Researcher: The target is the molecular chaperone Skp from Bacteroidota: MKKIVVSLLLLMAVGFSANAQRYCIIDSKYILDRMVDYKDAQTRLDQMSKTWQTEIDTRMQEVDRMYKSYEAERAMLSDDMRKKREDEIMQKEKAAKDLQKQRFGYEGDLFKERQKLVKPIQDKVYNAVQKFAQTKSYDAVLDKAGGVTLFYADPKLDKSEDVLKLLGINK

The starting nanobody is: DVQLVESGGGLVQPGGSLRLSCAASESIFKDFTMAWYRQGPGEQRELVAVITSAGRTNYADSVKGRFTISRDNAKNMVYLLMSNLRPEDTAVYYCNRRGIDPWGQGTQVTVSS

Co-folded model of the target and the binder:
Amino acid sequence: MKKIVVSLLLLMAVGFSANAQRYCIIDSKYILDRMVDYKDAQTRLDQMSKTWQTEIDTRMQEVDRMYKSYEAERAMLSDDMRKKREDEIMQKEKAAKDLQKQRFGYEGDLFKERQKLVKPIQDKVYNAVQKFAQTKSYDAVLDKAGGVTLFYADPKLDKSEDVLKLLGINK
Amino acid sequence: DVQLVESGGGLVQPGGSLRLSCAASESIFKDFTMAWYRQGPGEQRELVAVITSAGRTNYADSVKGRFTISRDNAKNMVYLLMSNLRPEDTAVYYCNRRGIDPWGQGTQVTVSS
């Protein structure tokens, strides 16, 4: 009786130890790069960035012209007028720098636009991966674009194309 | 109360190199374009190099390719690396907020054999 019970507990323990965990790998960067709306968002962000940089460059070119004009004229100015011209230049230069910080600085306009345009698309990929994993009974999905160091992975583990199919992307 | 201090000048042979340094107060330095000027004997002060707060540079034609301006925004420092020096580079060198008061005493650079 005791030997039979111990044997059954060992067989149950072996059965639990034999459960294989099912996992796969996806490449979220590969998936995103094949999405038209992601490409469009990146193009729009690049266009915004270029437009804002041109605006800042134009303001700095105005500041440069103010420096040059002052340099040419300062000998003919009173001390009071020199101070006034210098204050105007410094105010304009600081305003251009402040605009640069507003556009491109920490949590600035470009950061906010990236979150607005890209986050919904990242959510689409996340939801497709969740649905794929649930449908195929995966216990875990690893994103090799997410900073995980993989020394080796069998190419058959990569299910990025299956996720693209769920997203309705054929190319 | 000293707002600009230039250093690193000296006597050097033609073809030689020097590195000039400028310590500036934060009120002069922060968010502003900085420049190096030079004034030779009997000459007017001339602009040599410019660097914006973002690090964009511009040079006088006479020094382009030989001089490099740089800045360290954390230390409020401006530098001028001068290479392949010529006798006509002999001058007092000034660091300044691109022509806006105040000015330092400058540092003498003499290029002579």

Modeller: All structures and binding outcomes here are computed rather than measured.

Researcher: Numbering each chain sequentially, the first mutation is binder threonine 33 to isoleucine, in CDR1. Thr33 hydrogen-bonds to target Glu93 through both side chain and backbone. Is this mutant predicted to bind more weakly than the starting design, or more strongly?

Modeller: Much more weakly, most likely, and it has no reliable placement on Skp. Isoleucine lacks a hydroxyl, so it probably leaves the glutamate facing a greasy group instead of a hydrogen-bond donor. The starting sequence remains the working design.

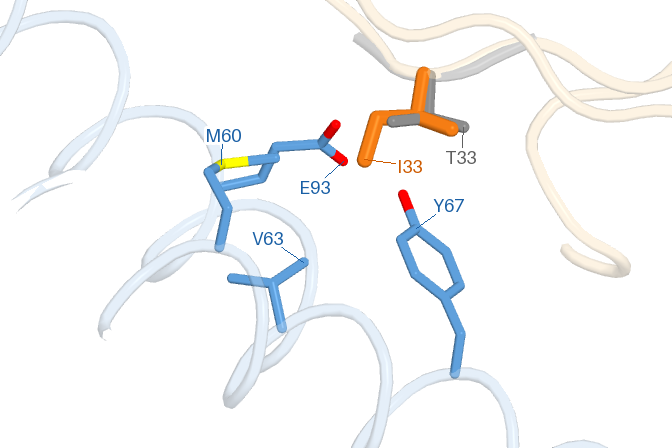
Threonine 33 to isoleucine on the earlier pose, with the old side chain gray, the new one orange, and target Met60, Val63, Tyr67 and Glu93 blue. Dashes in these pictures mark polar contacts in a single prediction; the text counts only contacts that most of the models share.

Researcher: Next come aspartate 31 to arginine in CDR1, with isoleucine 100 to methionine and aspartate 101 to glycine in CDR3. Asp31 forms salt bridges with target Lys94 and Lys101, Ile100 rests against target Tyr67, Glu86, Ile89 and Met90, and Asp101 pairs with target Arg74. Is the predicted binder better or worse?

Modeller: Far worse, with no trustworthy pose. Removing acids that face positive target residues is a plausible cost, but the mutations cannot be judged separately.

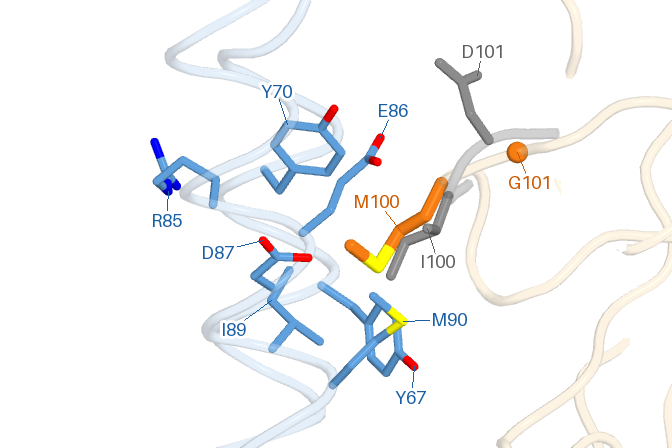
Isoleucine 100 to methionine and aspartate 101 to glycine on the earlier pose, near target Tyr67, Glu86, Ile89 and Met90.

Researcher: Describe the change in predicted affinity from phenylalanine 32 to lysine, serine 53 to aspartate and aspartate 101 to tryptophan. Phe32 in CDR1 lies against target Met90 and Glu93, Ser53 in CDR2 grazes target Lys97, and Asp101 has its salt bridge.

Modeller: Predicted affinity falls sharply, and the binding geometry is uncertain. Putting a charge against Met90 or losing the bridge could each contribute.

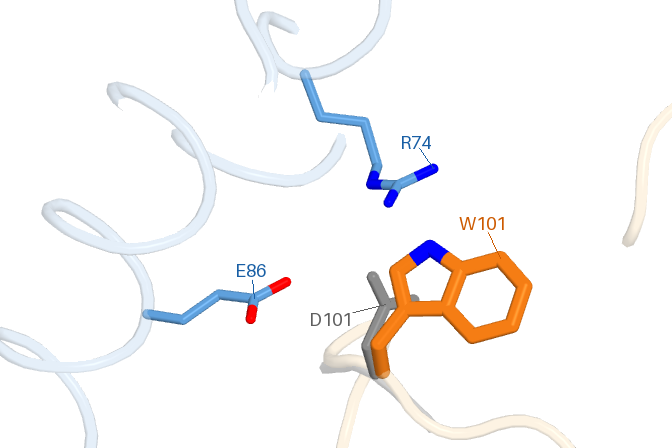
Aspartate 101 to tryptophan on the earlier pose, beside target Arg74 and Glu86.

Researcher: If the binder carried only isoleucine 100 to leucine, where it meets target Tyr67, Glu86, Ile89 and Met90, would predicted binding get stronger?

Modeller: No, it would weaken greatly, leaving no dependable pose. Leucine has the same size but branches farther from the backbone, which suggests that shape matters here as well as hydrophobicity.

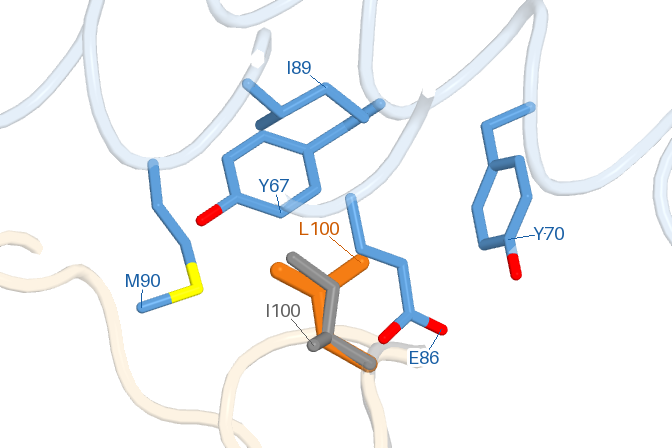
Isoleucine 100 to leucine among target Tyr67, Tyr70, Glu86, Ile89 and Met90.

Researcher: Is predicted binding lost with aspartate 101 to tryptophan alone? Besides pairing with target Arg74, Asp101 makes a backbone hydrogen bond to target Glu86, despite their like charges.

Modeller: Yes, it declines steeply, and no convincing complex emerges. Losing the salt bridge and adding bulk probably outweigh any relief from repulsion.

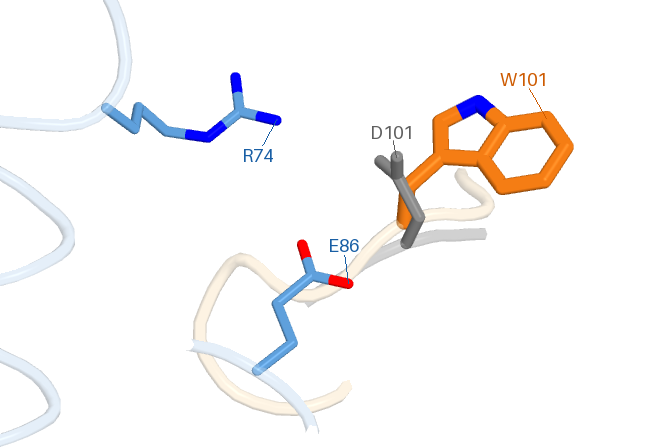
Aspartate 101 to tryptophan overlaid on the earlier pose, with target Arg74 and Glu86.

Researcher: In CDR3, Arg98 forms a salt bridge with target Asp64 and leans on Tyr67, close to Skp's positive Lys68. Would arginine 98 to threonine bind more weakly or more strongly?

Modeller: Far more weakly, the prediction says, without a settled pose. Threonine is uncharged and probably too short to replace those contacts.

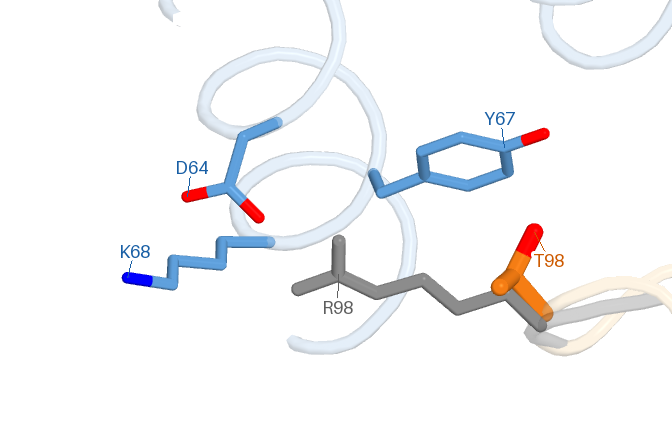
Arginine 98 to threonine on the earlier pose, near target Asp64, Tyr67 and Lys68.

Researcher: Does threonine 52 to asparagine make a better or a worse binder? This CDR2 threonine has no consistent contact with Skp.

Modeller: A better binder, as modelled, and it becomes the working design. Asn52 only brushes target Met60 and Glu93, but neighbouring binder Ser53 now sits against Glu93 and makes a backbone hydrogen bond to it. Binder Asp101 loses both its hydrogen bond and its like-charge approach to target Glu86. The benefit may be indirect, through how the loops settle.

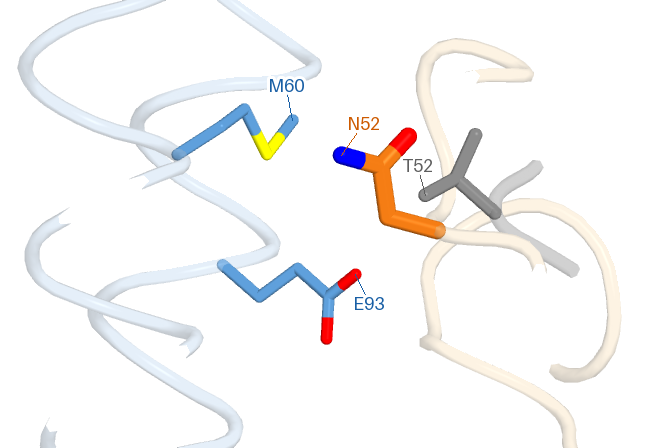
Threonine 52 to asparagine beside target Met60 and Glu93.

Researcher: In this working design, Arg98 rests on target Tyr67. Describe the change in predicted affinity from arginine 98 to lysine.

Modeller: Predicted affinity falls a long way, and the binder cannot be placed reliably. Positive charge alone seems insufficient; arginine's flat guanidinium group may suit the tyrosine ring better.

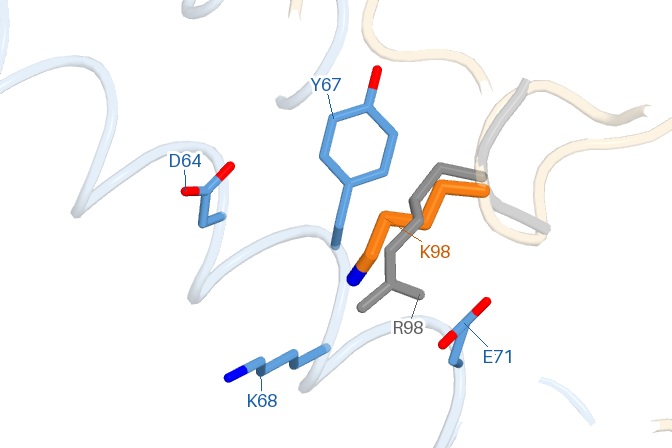
Arginine 98 to lysine near target Asp64, Tyr67, Lys68 and Glu71.

Researcher: Asp101 now has only its salt bridge to target Arg74. If this design carried aspartate 101 to tryptophan, would binding get stronger?

Modeller: No, it is again expected to weaken greatly, with no credible pose. That points further to the value of an acid facing Arg74.

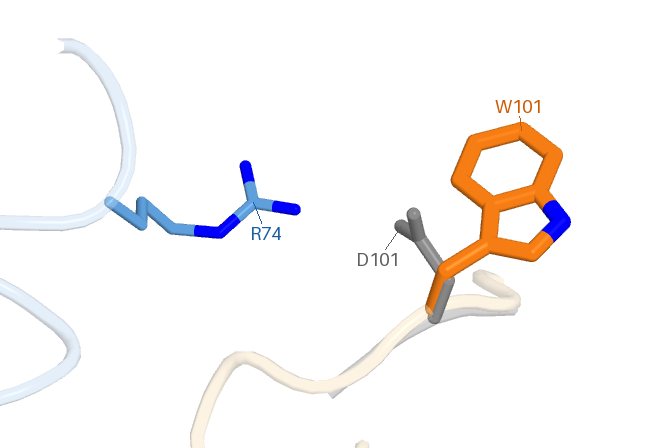
Aspartate 101 to tryptophan on the earlier pose, next to target Arg74.

Researcher: Is predicted binding lost with aspartate 31 to serine? Asp31 currently pairs with target Lys94.

Modeller: Yes, it declines sharply. Ser31 touches target Lys97, but the salt bridge is gone, as are binder Ser53's backbone hydrogen bonds to target Glu93 and Lys97. A negative charge among these lysines may help seat both loops.

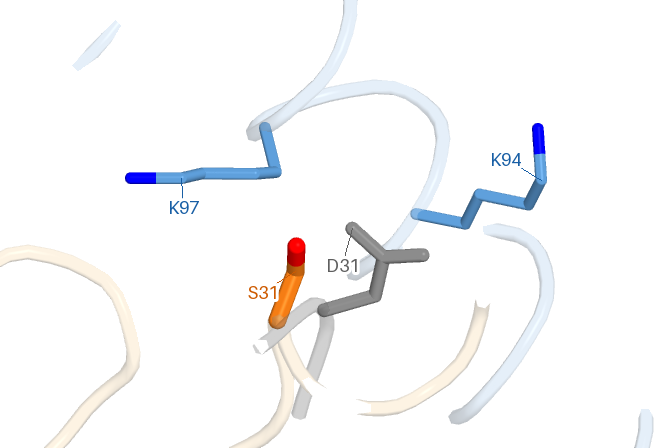
Aspartate 31 to serine with target Lys94 and Lys97.

Researcher: Ala54 in CDR2 only just reaches target Met60 and Gln100. Would alanine 54 to leucine bind more weakly than the working design, or more strongly?

Modeller: More strongly, by prediction, so Leu54 is carried forward with Asn52. It nestles against target Met60, Lys97 and Gln100, probably filling space that alanine leaves open. Binder Asn52 now presses on Met60, and binder Lys30 gains a backbone hydrogen bond to Lys97 while Ser53 loses its own. Binder Asp31 switches its salt bridge from Lys94 to Lys97.

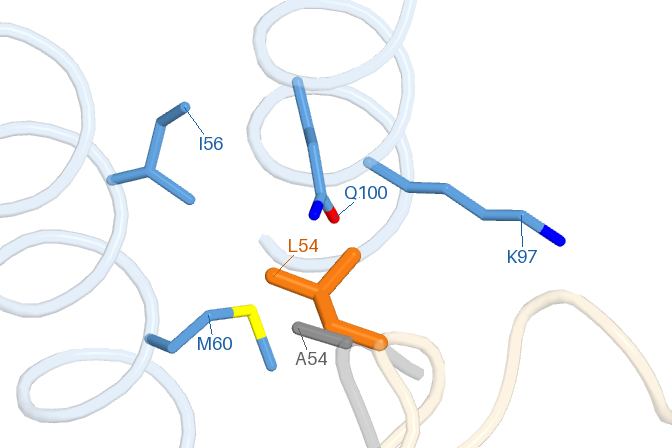
Alanine 54 to leucine among target Ile56, Met60, Lys97 and Gln100.

Researcher: Take phenylalanine 32 to isoleucine, threonine 33 to serine and arginine 56 to glycine together. Phe32 contacts target Met90, Thr33 hydrogen-bonds with target Tyr67 and Glu93, and Arg56 in CDR2 pairs with target Asp57. Is the binder better or worse?

Modeller: It is predicted to be better, and all three join the working design. Ile32 still meets Met90, and Ser33 retains the hydroxyl and threonine's contacts. Gly56 gives up the salt bridge, binder Ile100 leaves Tyr67, and binder Arg98 no longer lies near target Lys68. Less repulsion might help, but the contacts do not clearly explain the gain or single out a mutation.

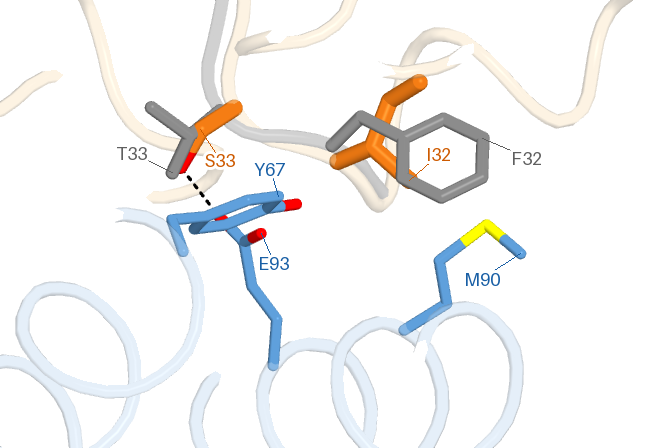
Threonine 33 to serine and phenylalanine 32 to isoleucine, with target Tyr67, Met90 and Glu93.

Researcher: Describe the change in predicted affinity from aspartate 31 to tyrosine, asparagine 52 to threonine and leucine 54 to alanine. Asp31 pairs with target Lys97, Asn52 contacts target Met60, and Leu54 touches both of those and Gln100.

Modeller: Predicted affinity falls heavily, with no clear pose. This mutant undoes two earlier gains and removes the acid at 31, so each change plausibly contributes.

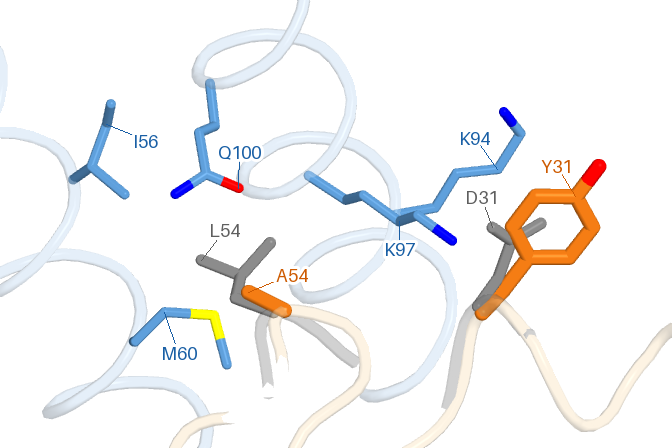
Aspartate 31 to tyrosine and leucine 54 to alanine on the earlier pose, near target Met60, Lys94, Lys97 and Gln100.

Researcher: Arg98 now pairs with target Asp64 again and still lies on Tyr67. If the binder carried arginine 98 to tryptophan, would binding get stronger?

Modeller: No, modelled binding weakens drastically, and the placement is unreliable. Tryptophan offers a flat surface, but it cannot form the salt bridge and may be too bulky.

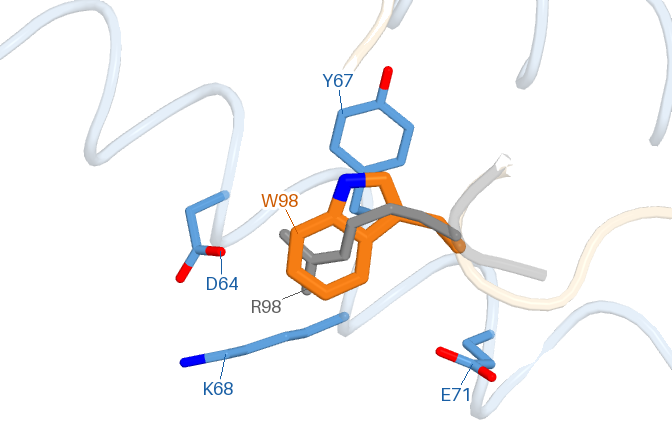
Arginine 98 to tryptophan on the earlier pose, with target Asp64, Tyr67, Lys68 and Glu71.

Researcher: Starting from those same contacts, is binding lost with arginine 98 to histidine?

Modeller: Yes, predicted binding declines, though less severely. His98 stays against target Tyr67 but does not pair with Asp64, so its smaller ring seems to fill only part of arginine's role. Arg98 stays.

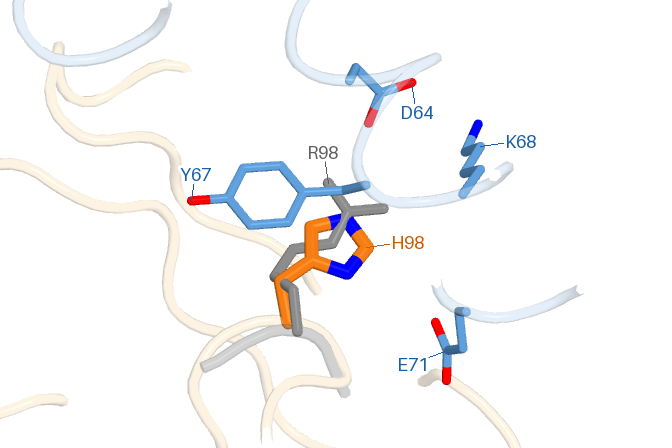
Arginine 98 to histidine beside target Asp64, Tyr67, Lys68 and Glu71.

Researcher: Which design is best overall?

Modeller: The one carrying Ile32, Ser33, Asn52, Leu54 and Gly56: DVQLVESGGGLVQPGGSLRLSCAASESIFKDISMAWYRQGPGEQRELVAVINSLGGTNYADSVKGRFTISRDNAKNMVYLLMSNLRPEDTAVYYCNRRGIDPWGQGTQVTVSS

It is predicted to bind far better than the start, with moderate confidence in its interface.

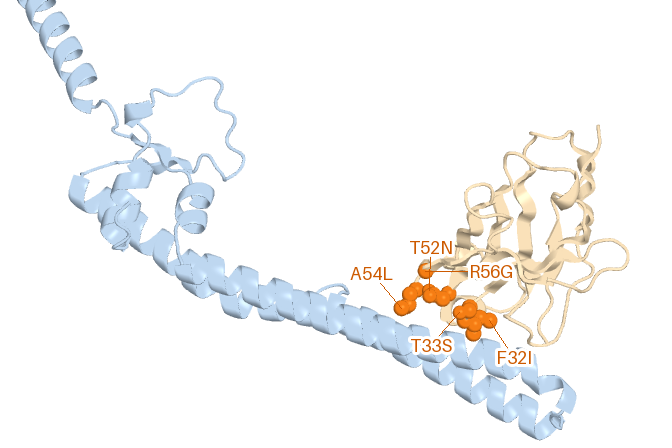
The whole final complex, with Skp pale blue, the binder pale orange and the side chains that differ from the start as orange spheres.

Researcher: What does this target want from a binder?

Modeller: On this helical surface, the predictions favor matched charges: binder acids at 31 and 101 facing target Lys97 and Arg74, and arginine at 98 against target Asp64 and Tyr67. Target Glu93 takes hydrogen bonds from small hydroxyl-bearing residues at binder positions 33 and 53, while framework Tyr37 bonds to target Glu71.

For packing, they favor asparagine at 52 and leucine at 54 by target Met60, a hydrophobic residue at 32 on target Met90, and isoleucine at 100 against target Glu86. They argue against removing either acid, losing the hydroxyl at 33, or assuming that similar residues, such as lysine at 98 or leucine at 100, are safe substitutes.